# Recognition of a DM13 domain by an antibody Fv

A tyrosine, able both to pack and to hydrogen-bond, sits on a strand of the target, a DM13 domain-containing protein from Bacteroidota. An antibody Fv meets it along with the surrounding strands and loops. Every structure here is modeled, and every binding outcome is a prediction drawn from those models, not a measurement.

Target sequence: MKTMITFMLASLLLVSCIRENTATEDLMEMAPENAALKFSGNFMQGPYGNNVNGRAEIYEKNGTYTLAFNDGFTISNGPDLYVYVSKEQQPSQFVSLGKLKSVNGGQIYTFTSSVNFDEYKYAVVHCQQYNHLFSYALLEKL

Starting Fv: VH: EVQLQESGAELMKPGASVKISCKATGYSLTDSKIEWIKQRPGHSLEWIGEILAGFGDTYYNEKVKGKVTFTADASSNTAYMQLSSLTSEDSAVYYCARKHKADVYWGQGTTLTVSS VL: DIELTQSPATLSVTPGDSVSLSCRASQSVSKYLHWYQQKSHESPRLLIKYASTLQSGIPSRFSGSGSGTDFTLSINSVETEDFGVYFCQQDLSSVKTFGGGTKLDIK

This is the structural model for those sequences.
Amino acid sequence: MKTMITFMLASLLLVSCIRENTATEDLMEMAPENAALKFSGNFMQGPYGNNVNGRAEIYEKNGTYTLAFNDGFTISNGPDLYVYVSKEQQPSQFVSLGKLKSVNGGQIYTFTSSVNFDEYKYAVVHCQQYNHLFSYALLEKL
Amino acid sequence: EVQLQESGAELMKPGASVKISCKATGYSLTDSKIEWIKQRPGHSLEWIGEILAGFGDTYYNEKVKGKVTFTADASSNTAYMQLSSLTSEDSAVYYCARKHKADVYWGQGTTLTVSS
Amino acid sequence: DIELTQSPATLSVTPGDSVSLSCRASQSVSKYLHWYQQKSHESPRLLIKYASTLQSGIPSRFSGSGSGTDFTLSINSVETEDFGVYFCQQDLSSVKTFGGGTKLDIK
């Protein structure tokens, strides 16, 4: 009984210390109904990403912002991928919107932060652990 | 007022190289991307690719891979497109274009003629 | 690449007529379809962006409709200055593509 508990505890610790790659399921999330599209741009391949496709879109409704990736979004997998709205392509001043939900498909990231989109001009997919830029999109005003 | 001024018409021989310029006035080149578009006589517009100023990041249409190189010079506020190993198929009008605040601005076009 | 097919290739009209120009995409481009006008010896001019948004400074006789794969540019009461070639363009993908154009001839 002690040996089995010890093996189980060690297994749990190993799993919790390992950063998993991003999910791969084809997501179908959509921006809120009647939200206003304010900015958009195509994802471009960064130095550490490949198979990059899709568009980033910024929607606004009642002071809430949504960063949406369209249905065609794809990117190569990697550990510790995060989604930012950033002043620069290689992110140094940015707002983190959390972990990338999937490397495939439409997905949304909702936030209420006061972001000046004249300054924060990039949507970014970034490996935080290695500071690796996977992809960016220049958010152009509609 | 944003304006894009392209370099003048070029008459070139096959096998040569040419560099076409696109000078931005009224705002900094580094605030947006510059796109390049080709139009052969009697043909539609063909997107060649784009450059994001600042870091010099480029993206090319696969069809022009190895033919075209984009650069930009922030000090002169000018983007450049170099075409190499010219052939008669490179004879066209070449446009630069830029999005700025919801508007799209086009250069006046540079006519390139490649003949023996 | 996403192919855009425009029809008709040429359209001859009398000033005052109303016309519609078609653009069909080989796969959905959502709303990321734009319309340009090009007059002889001039640079293209943006008319309609995002399928239906009239560009600032463009006369209200121009309008756009559609989404997905089928798009229409409409000109209500054509004027003599509307002579030229009309191109659709998509930028849903990172590789932008243009249609083959519709030439509008004024009779």

HC and LC mark the binder's heavy and light chains; residues without a prefix are the target's. Numbering runs sequentially along each chain. Each mutant derives from, and is compared with, the baseline, the best design so far.

## CDR-H2 beside Y136

HC D57S shortens a CDR-H2 aspartate that hydrogen-bonds to Q89 and the tyrosine, Y136. The mutant is predicted to bind worse. Serine keeps only the Q89 bond, and losing Y136 probably outweighs new packing between LC Y32 and S40.

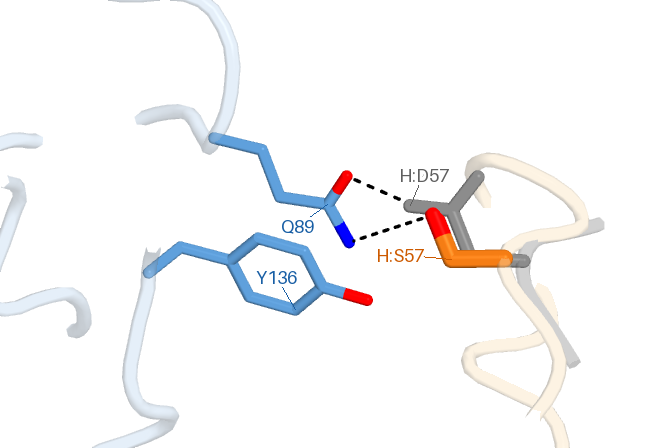
HC D57S beside Q89 and Y136, with the old side chain gray, the new one orange and target residues blue. The close-ups each come from a single predicted structure, whose polar contacts are dashed; the discussion ignores those that don't recur across predictions.

HC T58A trims the neighboring threonine, which has no lasting contact with the target. Predicted affinity is higher, and this becomes the baseline. Alanine makes no lasting contact either, so the contacts leave the gain unexplained.

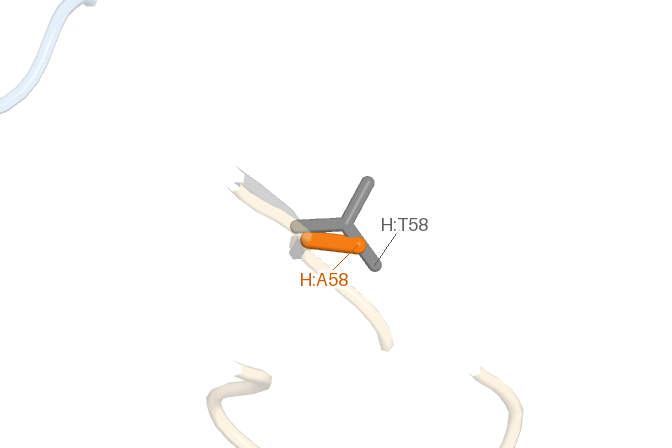
HC T58A, with no target residue close enough to draw.

HC D57S returns on this background, where the aspartate still bonds to Q89 and Y136. It ranks far lower. No reliable binding arrangement emerges, perhaps because serine again misses Y136.

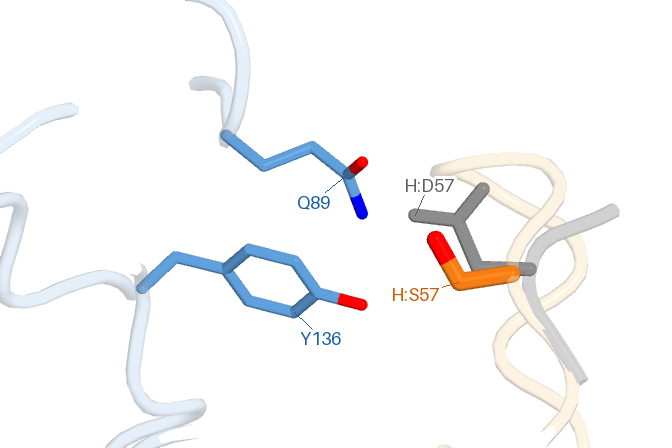
HC D57S overlaid on the baseline pose, with Q89 and Y136.

## Around M44 and the polar strands

HC D31K reverses a CDR-H1 charge paired with K121. Alongside it, HC Y59F alters a tyrosine that touches M44 and bonds to Y136, and LC Y32F a CDR-L1 tyrosine that rests on R55 and bonds to E57. The mutant is a far poorer predicted binder and cannot be placed with confidence. Three polar interactions are at stake, and their shares cannot be separated.

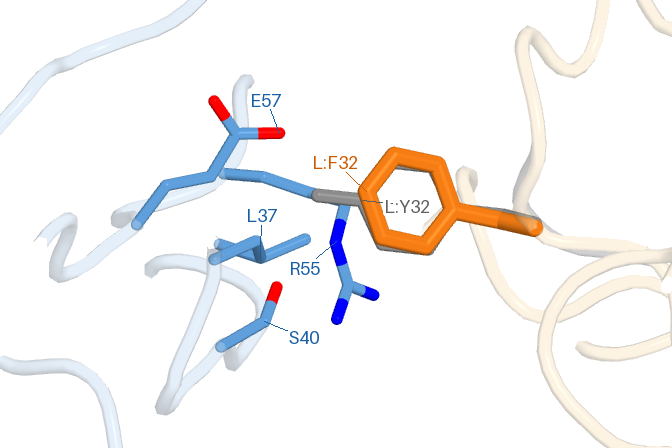
LC Y32F overlaid on the baseline pose, with L37, S40, R55 and E57.

LC S94G removes a CDR-L3 side chain lying against M44. The substitution is expected to hurt. Glycine only grazes N42 and N53, and HC D57 loses its Q89 bond, although other contacts form. Lost packing and a looser loop are plausible causes.

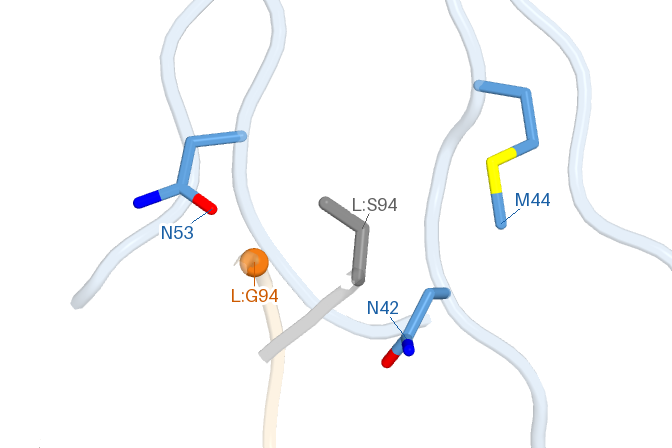
LC S94G with N42, M44 and N53.

## The CDR-H2 contact surface

HC D57F puts an aromatic ring in place of the aspartate bonded to Q89 and Y136. Predicted affinity is much lower. The model finds no dependable pose; phenylalanine may be too bulky, and its side chain cannot form either bond.

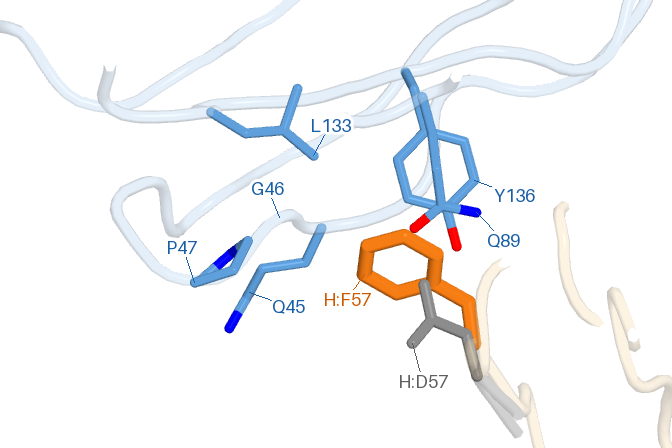
HC D57F overlaid on the baseline pose, with Q45, P47, Q89, L133 and Y136.

HC E50D shortens a glutamate that brushes M44, HC L52I reshapes a leucine against Y136, and LC Y50Q removes a CDR-L2 ring from L142. Together they rank far lower. The mutant's placement is uncertain, and disturbed nonpolar packing is only one possible explanation.

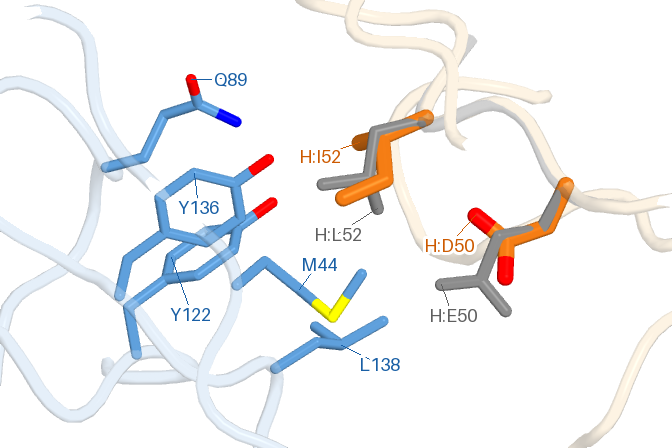
HC L52I and HC E50D overlaid on the baseline pose, with M44, Y136 and L138.

## CDR-L3 along N42

LC L92Y enlarges a residue whose backbone bonds to N42. It comes with HC K101N in CDR-H3 and LC S52T in CDR-L2, both at positions without persistent contacts. The mutant is predicted to bind better, and all three are carried forward. The tyrosine keeps the N42 bond and adds a backbone bond to R55 and a hydrogen bond to N70. HC N101 skims K141, while LC T52 stays clear. The tyrosine's reach is the likeliest explanation, though it is not tested alone.

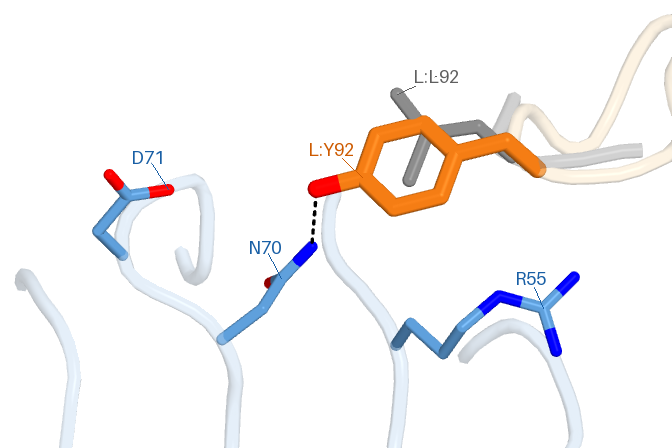
LC L92Y with R55, N70 and D71.

LC K96H replaces a lysine that now scarcely reaches N42. The mutant ranks higher and becomes the baseline. Histidine hydrogen-bonds to N42, and HC F55 gains packing against Y122. The compact ring may present its polar group more steadily than flexible lysine does.

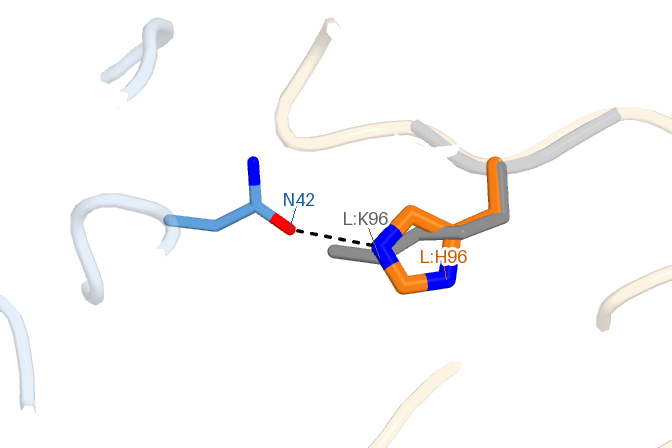
LC K96H with N42, the earlier binder overlaid on the new pose.

HC D57S now joins HC A102G and LC S94N. The aspartate touches and bonds to Y136, and the alanine grazes K141 and L142. LC S94 engages N53 and bonds to the backbones of F43 and G54. The combination is a better predicted binder and is kept.

HC S57 lies against M44 and Y136, bonding to Y136 and the Q45 backbone. LC N94 retains the F43 and G54 bonds and packs against N42 and N53. Among other shifts, HC L52 reaches L138 and the HC A53 backbone bonds to Q89, while HC F55 leaves Y122. Serine's value thus seems to depend on surroundings that let it reach Y136, but no single substitution can claim the gain.

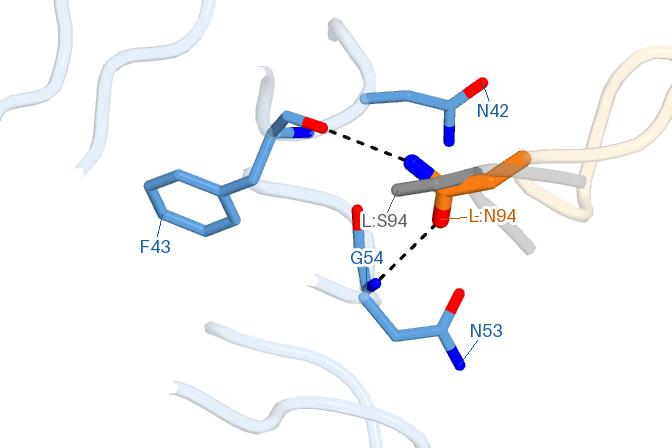
LC S94N with N42, F43, N53 and G54.

## The rings at R55

HC D31T changes an aspartate now bonded to Y122. With it, LC Y32W enlarges a tyrosine bonded to S40 and E57, and LC Y92H shrinks one bonded to N70; both rings rest on R55. Predicted affinity falls sharply. No trustworthy pose results, possibly because the new rings cannot reproduce tyrosine's shape and hydroxyl position.

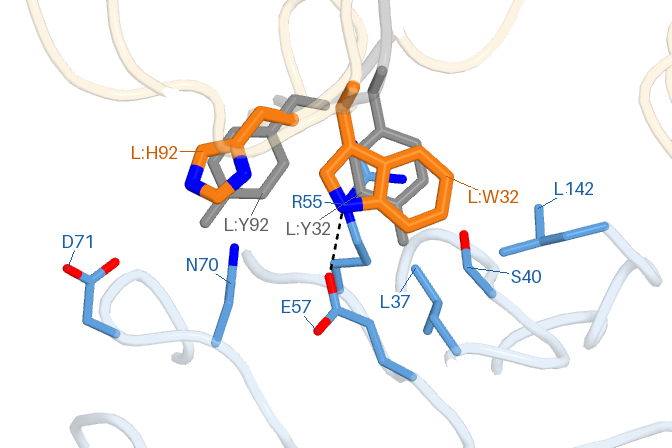
LC Y32W and LC Y92H with S40, R55, E57 and N70.

## From Q89 across to N70

HC S57V replaces the serine that touches M44 and bonds to Q45 and Y136. The mutant is predicted to bind much worse. Valine makes only glancing contact with Q89 and Y136, and HC L52 leaves M44 and Y136. A branched side chain without a hydroxyl apparently suits this polar niche poorly.

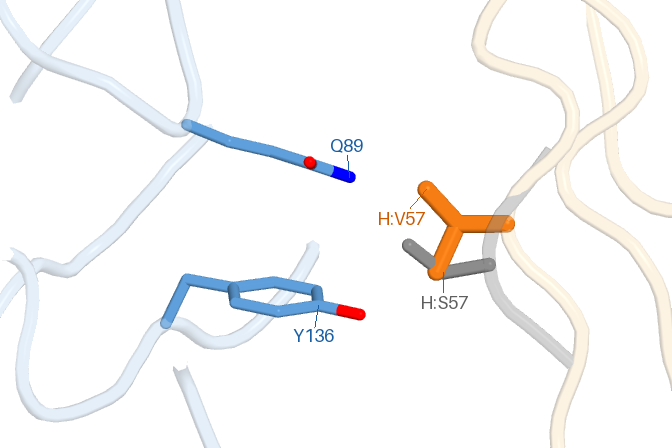
HC S57V with Q89 and Y136, the earlier binder overlaid on the new pose.

HC G54N and HC G102N add side chains to glycines that brush Q89 and K141, respectively, while LC Y92F strips the hydroxyl from the tyrosine at N70 and R55. This mutant ranks much lower. Phenylalanine retains only the backbone bond to N42, neither asparagine engages firmly, and CDR-H2 loses contacts with M44, L138 and Q89. Both the missing hydroxyl and altered loop geometry may contribute.

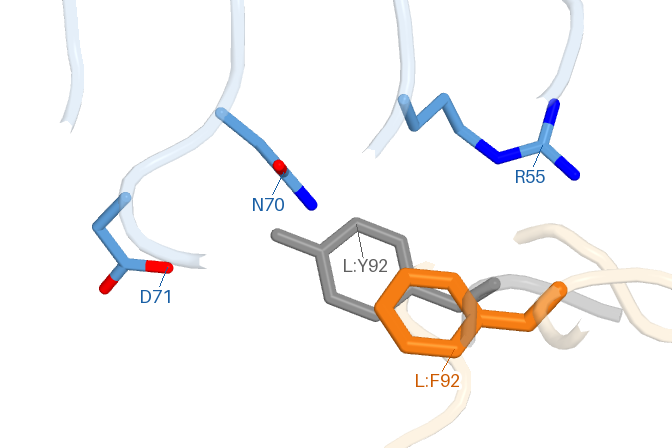
LC Y92F with R55, N70 and D71.

HC L52V shortens the leucine spanning M44, Y136 and L138, HC S57Y enlarges the serine bonded to Q45 and Y136, and HC H100D replaces a histidine grazing E140. The set is expected to hurt considerably. Valine reaches only Y136, tyrosine lies on G46 and P47, and aspartate finds no steady partner. Backbone bonds to Q89 also vanish, suggesting that the changes in size unseat CDR-H2.

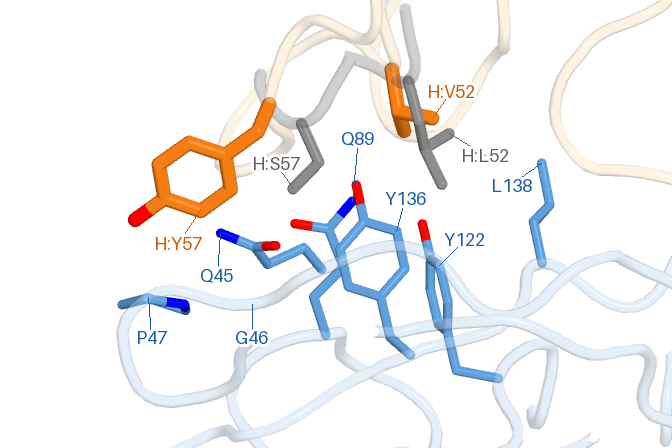
HC S57Y and HC L52V with G46, P47, Y136 and L138.

## CDR-H1 at Y122

HC D31W swaps the aspartate that touches and bonds to Y122 for a large indole. The result is a much poorer predicted binder. Tryptophan holds no contact, HC F55 leaves P47, and CDR-H2 loses its backbone bonds to Q89. The disturbance appears to spread between loops.

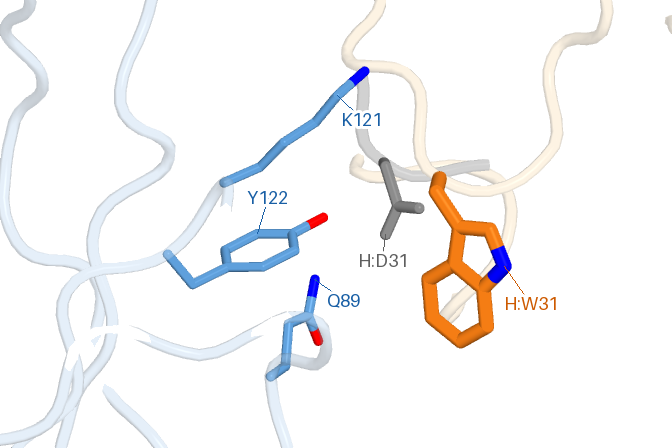
HC D31W with Q89, K121 and Y122.

HC D31S alters the same Y122 partner, HC L52M the leucine across M44, Y136 and L138, and HC N101S an asparagine now bonded to the K141 backbone. Predicted affinity is lower. Methionine preserves the leucine's contacts, but neither serine keeps its predecessor's bond, and LC N94 loses N53 and G54. These losses probably outweigh contacts gained elsewhere.

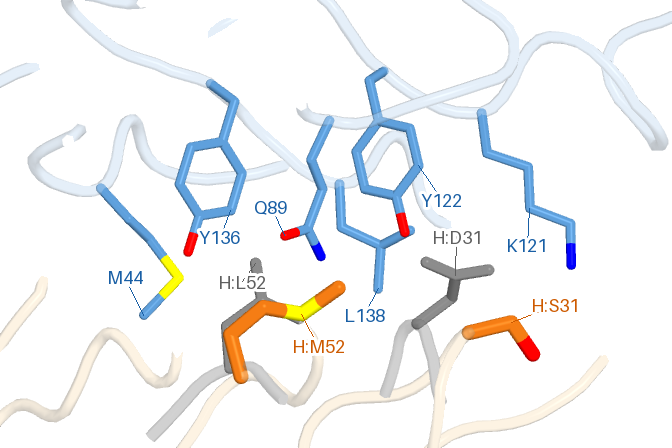
HC L52M and HC D31S with M44, K121, Y122, Y136 and L138.

## The whole interface

The best design carries HC D57S, HC T58A, HC K101N, HC A102G, LC S52T, LC L92Y, LC S94N and LC K96H. It is predicted to bind far better than the starting Fv, with a confidently modeled interface.

Its sequence: VH: EVQLQESGAELMKPGASVKISCKATGYSLTDSKIEWIKQRPGHSLEWIGEILAGFGSAYYNEKVKGKVTFTADASSNTAYMQLSSLTSEDSAVYYCARKHNGDVYWGQGTTLTVSS VL: DIELTQSPATLSVTPGDSVSLSCRASQSVSKYLHWYQQKSHESPRLLIKYATTLQSGIPSRFSGSGSGTDFTLSINSVETEDFGVYFCQQDYSNVHTFGGGTKLDIK

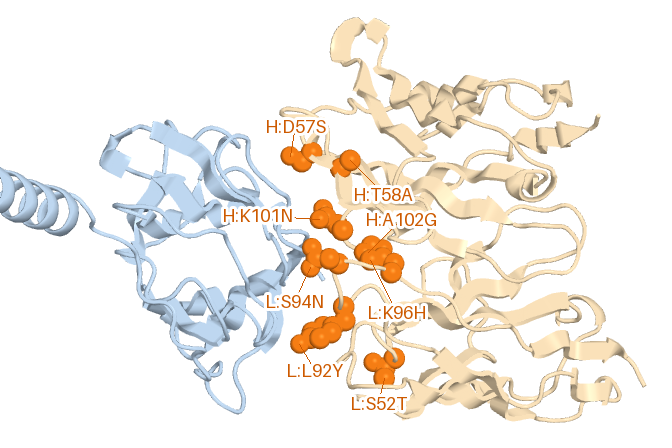
The final complex, with the target pale blue, the binder pale orange and side chains that differ from the start as orange spheres.

Around Y136, the predictions favor a closely fitted CDR-H2. Leucine at HC 52 spans M44, Y136 and L138, while HC F55, never substituted, covers P47, Q89, Q90, L133 and Y136. HC 57 does best with a small polar side chain that bonds to Y136, aspartate or serine according to context, and alanine is preferred to threonine beside it. Aspartate at HC 31 and asparagine at HC 101 supply bonds to Y122 and K141.

On the light chain, the favored designs place tyrosines at LC 32 and LC 92 against R55, bonding to S40, E57 and N70. They also have a small polar side chain at LC 94 and histidine at LC 96.

The predictions argue against nonpolar or bulky residues at HC 57, tryptophan at HC 31 and glycine at LC 94. Replacing the interface tyrosines also looks unfavorable, though that evidence comes only from combined substitutions.